Side-chain swaps in an antibody Fv designed against a DUF1330 domain-containing protein from Phycisphaerales

Target sequence: MTQSRFELLVGLHVTDQDVYATYRKMMMPILEKYKGSFTYDFAVDQNFTSGAEHPINRLFVITFPDEQGRSQFFNDPDYKQVREKWFNPAVAGATIISSWITT

Starting Fv, heavy (HC) and light (LC) variable domains: VH: EVQLVQSGAEVKKPGESLKISCKGSGYTFTSYSIGWVRQMPGKGLEWMGVIYPGEGVTRYSPSFQGQVTISADKSISTAYLQWSSLKASDTAMYYCARGPGGNPYNTNYYYLDVWGKGTTVTVSS VL: QSVLTQPPSASGTPGQRVTISCSGSSSDLKFAYFYWYQQLPGTAPKLFIYRNNKRASGVPDRFSGSKSGTSASLAISGLRSEDEADYYCAAYEIFLFYLVFGTGTKVTVL

A model of the two together, with the target as the first chain:
Amino acid sequence: MTQSRFELLVGLHVTDQDVYATYRKMMMPILEKYKGSFTYDFAVDQNFTSGAEHPINRLFVITFPDEQGRSQFFNDPDYKQVREKWFNPAVAGATIISSWITT
Amino acid sequence: EVQLVQSGAEVKKPGESLKISCKGSGYTFTSYSIGWVRQMPGKGLEWMGVIYPGEGVTRYSPSFQGQVTISADKSISTAYLQWSSLKASDTAMYYCARGPGGNPYNTNYYYLDVWGKGTTVTVSS
Amino acid sequence: QSVLTQPPSASGTPGQRVTISCSGSSSDLKFAYFYWYQQLPGTAPKLFIYRNNKRASGVPDRFSGSKSGTSASLAISGLRSEDEADYYCAAYEIFLFYLVFGTGTKVTVL
């Protein structure tokens, strides 16, 4: 039985793959605390057309039970420390391409 | 002509309630957001929060969460800012301003392109 | 908690170039876009620069914006007496969905 989910499609410009891999490792327990997960996660070889003002070489969908779960995750103090230490040094650009509720 | 018309100046005492208004005209009200900005006397601008009337979504700056209520009545193209119990420190100019509409959850760019003239609120004992 | 710090004042004579810095204190703003608002005395603010470096409609081309990391800059070339105003930067954080204003800079034309 499928439950409603709040989903974000995000495109990144990752410039340090090893540091970004560490970010993913460190953030996963925090994401799981808020019942979030990745439903799609891709490396992107080439951008033929893009509305972003930076290259996109990583593309993923991150999902939460609802908008409140998303908000709590991004505002979590432990997550903010992980983002500052591991995400920010590895990523030169970030864009939210779309969001939706899956029913 | 796109306009935001704000309600008139208010003089209140501490503990009283207040609801000020911001009426949009010259555009589709439900296609845009309305933000509220406080400016205390002689001070800078402070973003208080936003409402997306078409989607029924409201957000508050952390500094203002629980301090005020932002609402709208889309049938009359009007947004509101409301206090249940005013304090002297609420004395300020309050602006409403129009921001981007559309999906409240995937806005990469947010700026306030049309501003009301402001409502002066004075709270004194 | 994000703070955008600006110098309290800046000044120049007519024809000079004035720059106003806007320094973010939080790494949350690394991916934010910056905006600039002009507030003439006794009036509502007006959008001048959006998305870091784009001029709003009707804004003279002597106004320009730029971004570097969590910081932004507004430049006014060919300063004129009508440019005397307060200037506020702002940033929007895309993952937390909030807008923050800078502390403001009073530009004086000498």

The site combined a strand surface, including F6, V10 and G93 to I96, with helical residues from E67 to N88 and a loop bearing E53. The Fv met it through CDR-H3 and all three LC loops. Target and binder were only modelled together, so every structure and outcome here is a prediction rather than a measurement.

Numbering is sequential along each chain, with no antibody scheme. Binder residues carry HC or LC, and unmarked residues belong to the target. Each step was compared with the parent, the best design up to that point.

1. LC K30I replaced a CDR-L1 lysine that lay against N88 and hydrogen-bonded to the backbone of N88 and V91. The variant matched the parent in silico and was set aside. Isoleucine touched R83, F87 and N88, so nonpolar contact may have offset the lost hydrogen bonds.

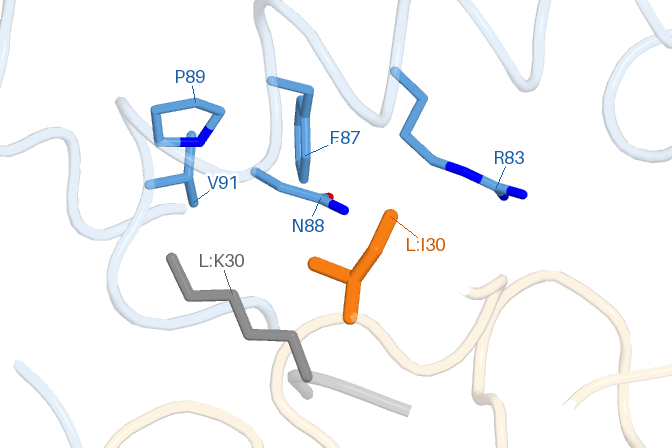
LC K30I near target R83, F87, N88 and V91, with the old side chain gray, the new one orange and target residues blue. The close-ups each come from a single predicted structure, whose polar contacts are dashed; the description keeps to bonds found in a majority of the models.

2. LC S27E changed a serine that touched E84 and hydrogen-bonded to N88 through both side chain and backbone. Computed performance was about level, and the parent stayed. Glutamate kept the E84 contact and the backbone bond, suggesting that the hydroxyl's bond mattered little.

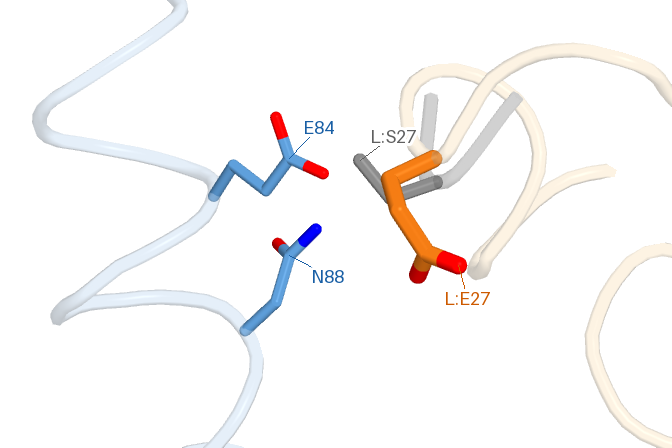
LC S27E beside target E84 and N88.

3. LC K30F returned to the lysine bonded to N88 and V91. This design outperformed the parent in silico and took its place. The ring contacted F87, N88, V91, G93 and A94, probably covering a nonpolar patch more fully than isoleucine had. Nearby, LC L29 gained a backbone bond to N88 and LC F95 reached F87, while the losses included the salt bridge from LC D28 to K80 and one bond from HC N103 to S99.

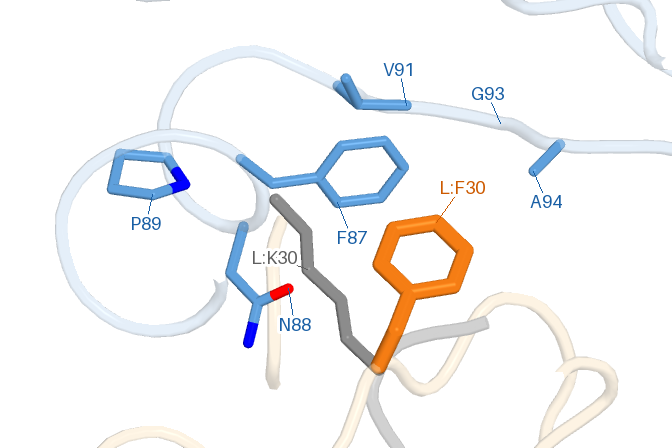
LC K30F among target F87, N88, V91, G93 and A94.

4. HC N106S/T107I was combined with LC D28G. HC N106 had rested on I96 and S98, HC T107 had no steady contact, and LC D28 touched E84. Together the swaps outperformed the parent in silico, and all were carried forward. HC S106 kept the same partners, HC I107 stayed clear of the target, and HC N103 regained its bond to the S99 backbone. LC G28 hydrogen-bonded through its backbone to R83 and E84. Removing an acid beside E84 may have helped, although no swap was tested alone.

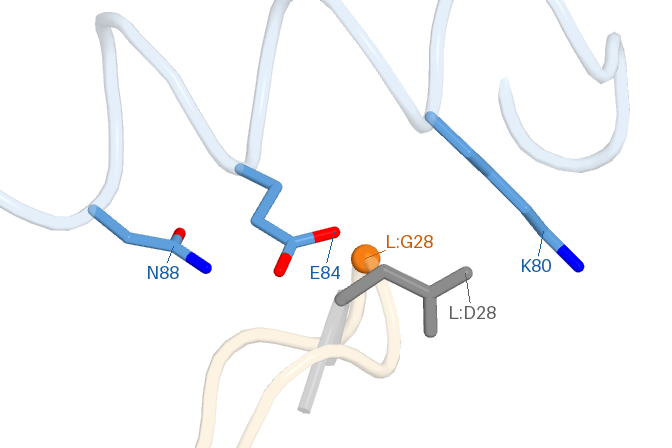
LC D28G near target K80, E84 and N88.

5. HC N108E accompanied LC G28S/L29D. HC N108 had touched T95 and I96 and bonded to the I96 backbone, while the backbone of LC G28 bonded to R83 and E84 and that of LC L29 to N88. The combination underperformed in silico and was dropped. HC E108 bonded to T95 but left I96, LC S28 shifted to K80 and N88, and LC D29 kept only the backbone bond. The loss may reflect the bonds given up at HC 108 and LC 28.

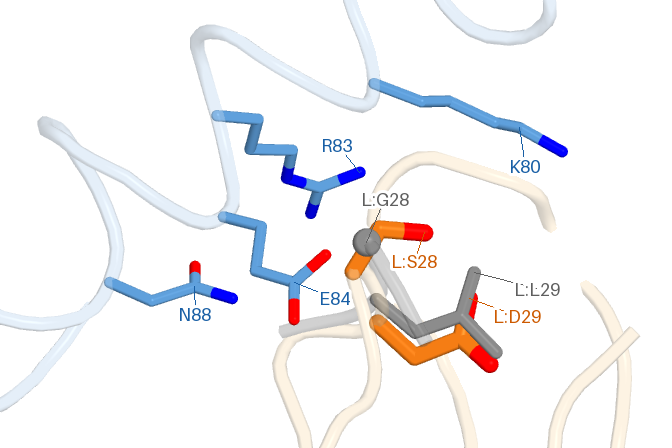
LC G28S/L29D with target K80, R83, E84 and N88.

6. LC L29D was then made alone, at the leucine whose backbone bonded to N88. It outperformed the parent in silico and was retained. Aspartate preserved that bond and added a salt bridge to K80, the likely source of the gain. That bridge had been absent in step 5, where the companion swaps apparently masked the benefit.

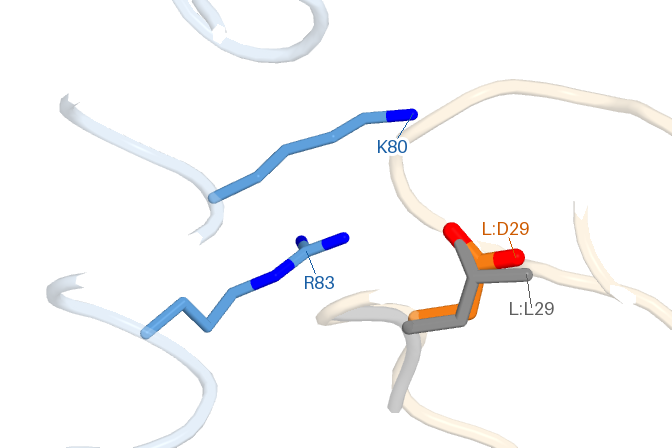
LC L29D near target K80 and R83.

7. LC G28D/E93D/F97D altered the glycine bonded to E84, a glutamate paired with R83 and a phenylalanine lying against R70. In silico, the variant underperformed by a wide margin. LC D28 moved to K80 and R83, and LC D93 kept its salt bridge. LC D97 paired with R70 but sat close to the like-charged E67, while HC R59 approached R70. These repulsions and the lost ring may have outweighed the new ion pair.

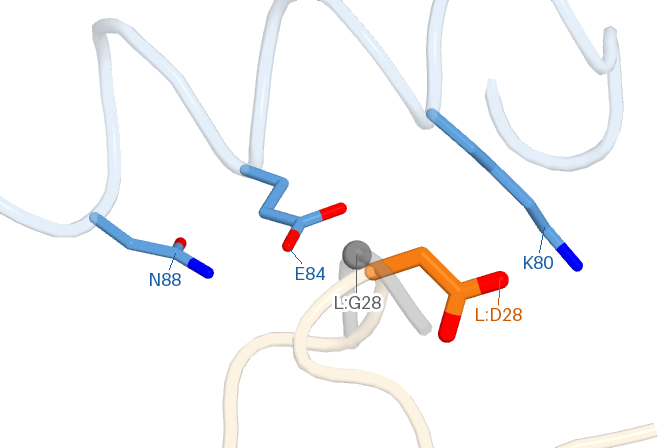
LC G28D near target K80, E84 and N88.

8. LC S27D changed a serine that by now only grazed K80 and E84. The predicted outcome was essentially unchanged, so the parent was kept. Aspartate made equally marginal contact, consistent with a position at the rim of the interface.

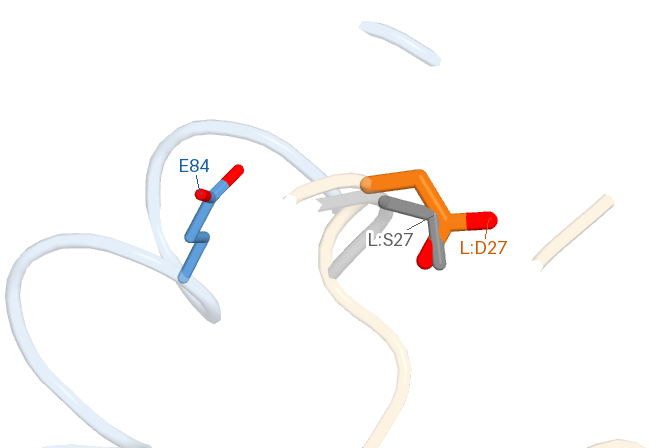
LC S27D beside target E84.

9. HC Y105T/S106E was joined by LC G28N. HC Y105 had lain against F6 and E67, HC S106 against I96 and S98, and LC G28 had bonded to E84. The result fell far below the parent in silico. Neither new HC residue held a steady contact, and HC N103 lost both bonds to S99. LC N28 engaged K80, R83 and E84, but this apparently could not compensate for the loosening of CDR-H3.

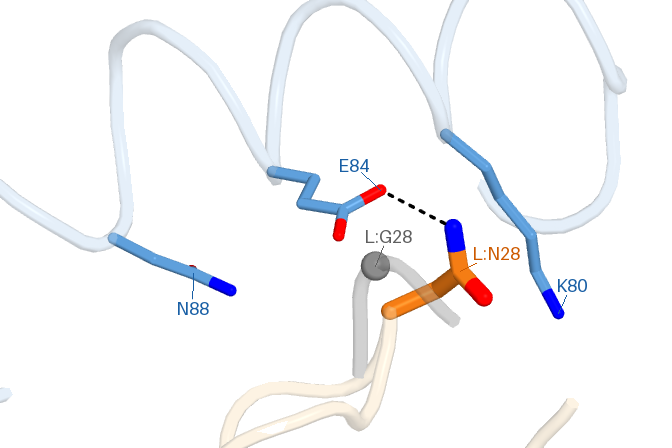
LC G28N with target K80, E84 and N88.

10. LC R51K exchanged the CDR-L2 arginine that formed a salt bridge with E53. The two designs performed alike in silico, and arginine remained. Lysine made the same bridge, so either positive side chain seemed adequate.

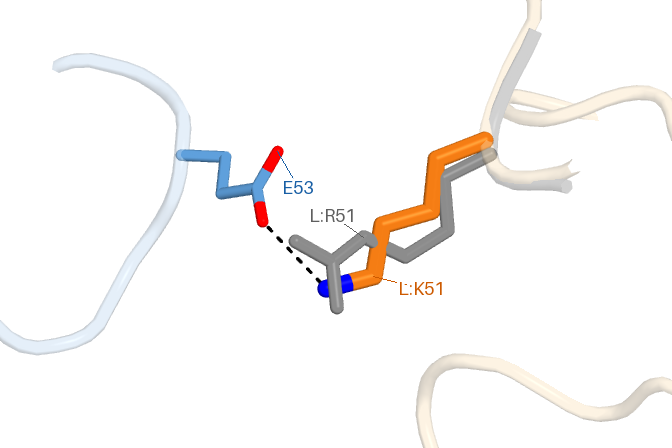
LC R51K opposite target E53.

11. HC N108R was paired with LC S26T/S27P. HC N108 had touched T95 and bonded to the I96 backbone, whereas both LC serines merely brushed the target around E84. This set markedly underperformed the parent in silico. HC R108 still touched T95 but bonded to the G51 backbone instead, LC T26 remained marginal, and LC P27 leaned on E84. As in step 5, the I96 bond was gone, though proline may also have constrained CDR-L1.

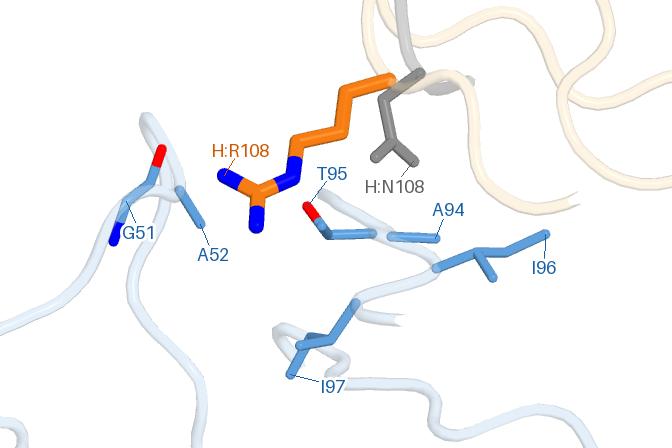
HC N108R near target G51, T95 and I96.

12. LC D29Q/F30L/L96F replaced the aspartate paired with K80, the ring covering F87, V91, G93 and A94, and a CDR-L3 leucine touching F74 and N75. A large drop in silico followed. LC Q29 lost the salt bridge, LC L30 reached only F87, and LC F96 traded N75 for R83. The bond from LC G28 to E84 also disappeared. Undoing the contacts gained in steps 3 and 6 plausibly explained much of the decline.

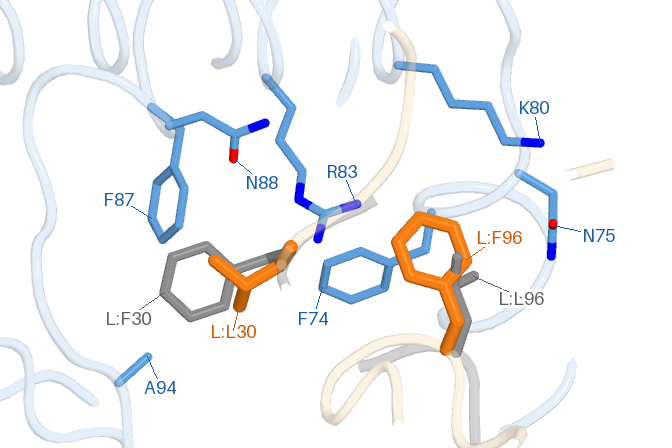
LC F30L/L96F with target F74, N75, R83, F87 and A94.

13. HC Y105L came with LC S26K/G28D, changing the tyrosine on F6 and E67, a serine skimming E84 and the glycine bonded to E84. The design strongly underperformed in silico. HC L105 kept F6 and made a backbone bond to S99 but left E67. LC K26 found no steady partner, and LC D28 lay against K80 and E84 with a backbone bond to R83. Either the missing ring or the acid beside E84 could have been costly.

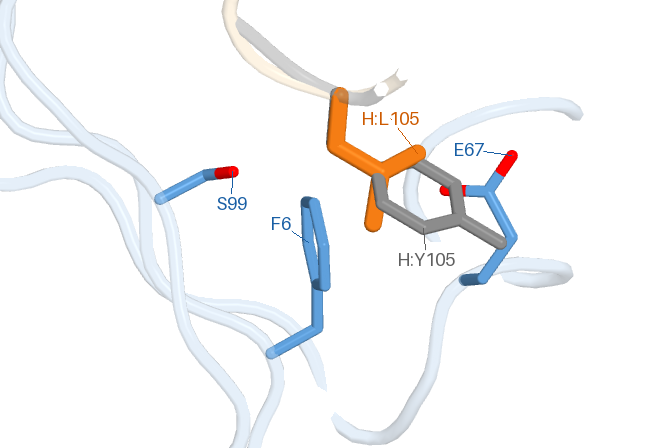
HC Y105L near target F6, E67 and S99.

14. HC S106P substituted the serine resting on I96 and S98. It underperformed the parent in silico. Proline kept both contacts, yet HC N103 lost its two bonds to S99, and HC R59 came near R70 while pairing with E67. The rigid residue probably altered the loop shape that positioned HC N103.

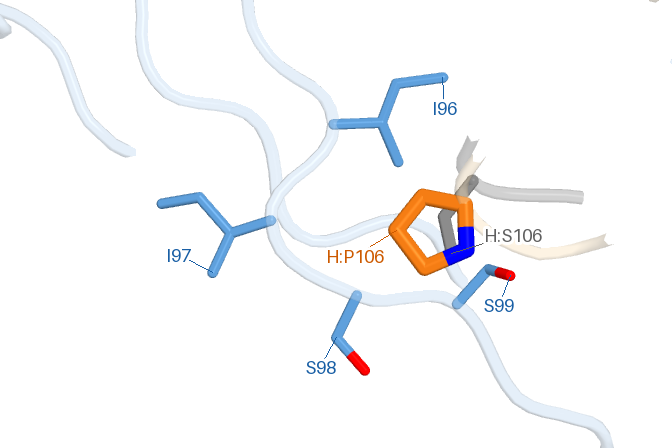
HC S106P against target I96, S98 and S99.

15. HC Y105D and LC G28M/L96I replaced the tyrosine on F6 and E67, the glycine bonded to E84 and the leucine on F74 and N75. The parent far outperformed this variant in silico. HC D105 retained F6 and bonded through its backbone to S99, but placed its charge near E67. LC M28 bonded to N88 in place of LC D29, LC F30 lost F87 and V91, and LC I96 touched only F74. Repulsion and a displaced CDR-L1 were both plausible causes.

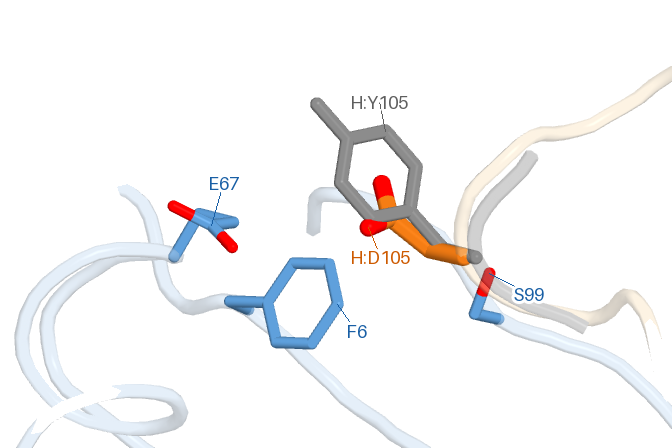
HC Y105D near target F6, E67 and S99.

16. LC L96F, made alone, enlarged the leucine touching F74 and N75. In silico, the swap underperformed. The ring kept F74 and reached K80 and R83 instead of N75. It may have crowded the residues that paired with LC D29 and LC E93, although neither salt bridge was lost.

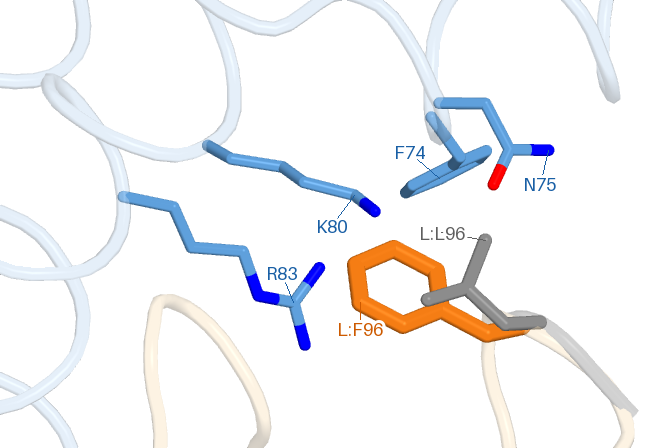
LC L96F among target F74, N75, K80 and R83.

17. LC L96I changed the same leucine on F74 and N75 to its isomer. The variant was on a par with the parent in silico and was not adopted. Isoleucine touched only F74, suggesting that N75 was dispensable and that this swap was not the main problem in step 15.

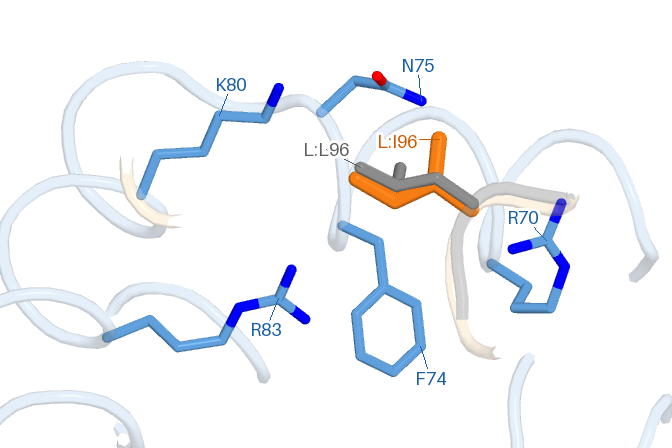
LC L96I with target F74 and N75.

The best design was that of step 6, carrying HC N106S/T107I and LC D28G/L29D/K30F. It far outperformed the starting Fv in silico, and its interface was predicted with confidence.

Final sequence: VH: EVQLVQSGAEVKKPGESLKISCKGSGYTFTSYSIGWVRQMPGKGLEWMGVIYPGEGVTRYSPSFQGQVTISADKSISTAYLQWSSLKASDTAMYYCARGPGGNPYSINYYYLDVWGKGTTVTVSS VL: QSVLTQPPSASGTPGQRVTISCSGSSSGDFFAYFYWYQQLPGTAPKLFIYRNNKRASGVPDRFSGSKSGTSASLAISGLRSEDEADYYCAAYEIFLFYLVFGTGTKVTVL

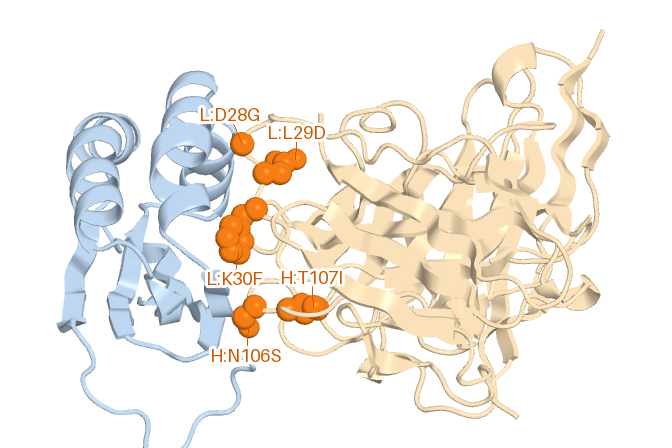
The final complex, with the target pale blue, the binder pale orange and side chains that differ from the start as orange spheres.

Overall, the predictions favored nonpolar coverage bordered by matched charges. The clearest preferences were an aromatic ring at LC 30 over F87, V91, G93 and A94, and an aspartate at LC 29 facing K80. LC I94 and LC F95, never varied, covered A94 and I96, with the latter also reaching V10 and F74. A medium aliphatic residue suited LC 96 beside F74, either lysine or arginine suited LC 51 opposite E53, and an acid at LC 93 paired with R83. LC 27 tolerated serine or either acid.

In CDR-H3, the favored models kept HC N103 bonded to S99, a serine at HC 106 and HC N108 bonded to the I96 backbone. They also kept HC Y105 on F6 and E67, LC F97 on R70 and glycine at LC 28, although these, like HC N108, were only changed alongside other swaps. The predictions argued against proline at HC 106 and phenylalanine at LC 96 and, less directly, against acids near E67, charged residues at HC 108 and any side chain at LC 28.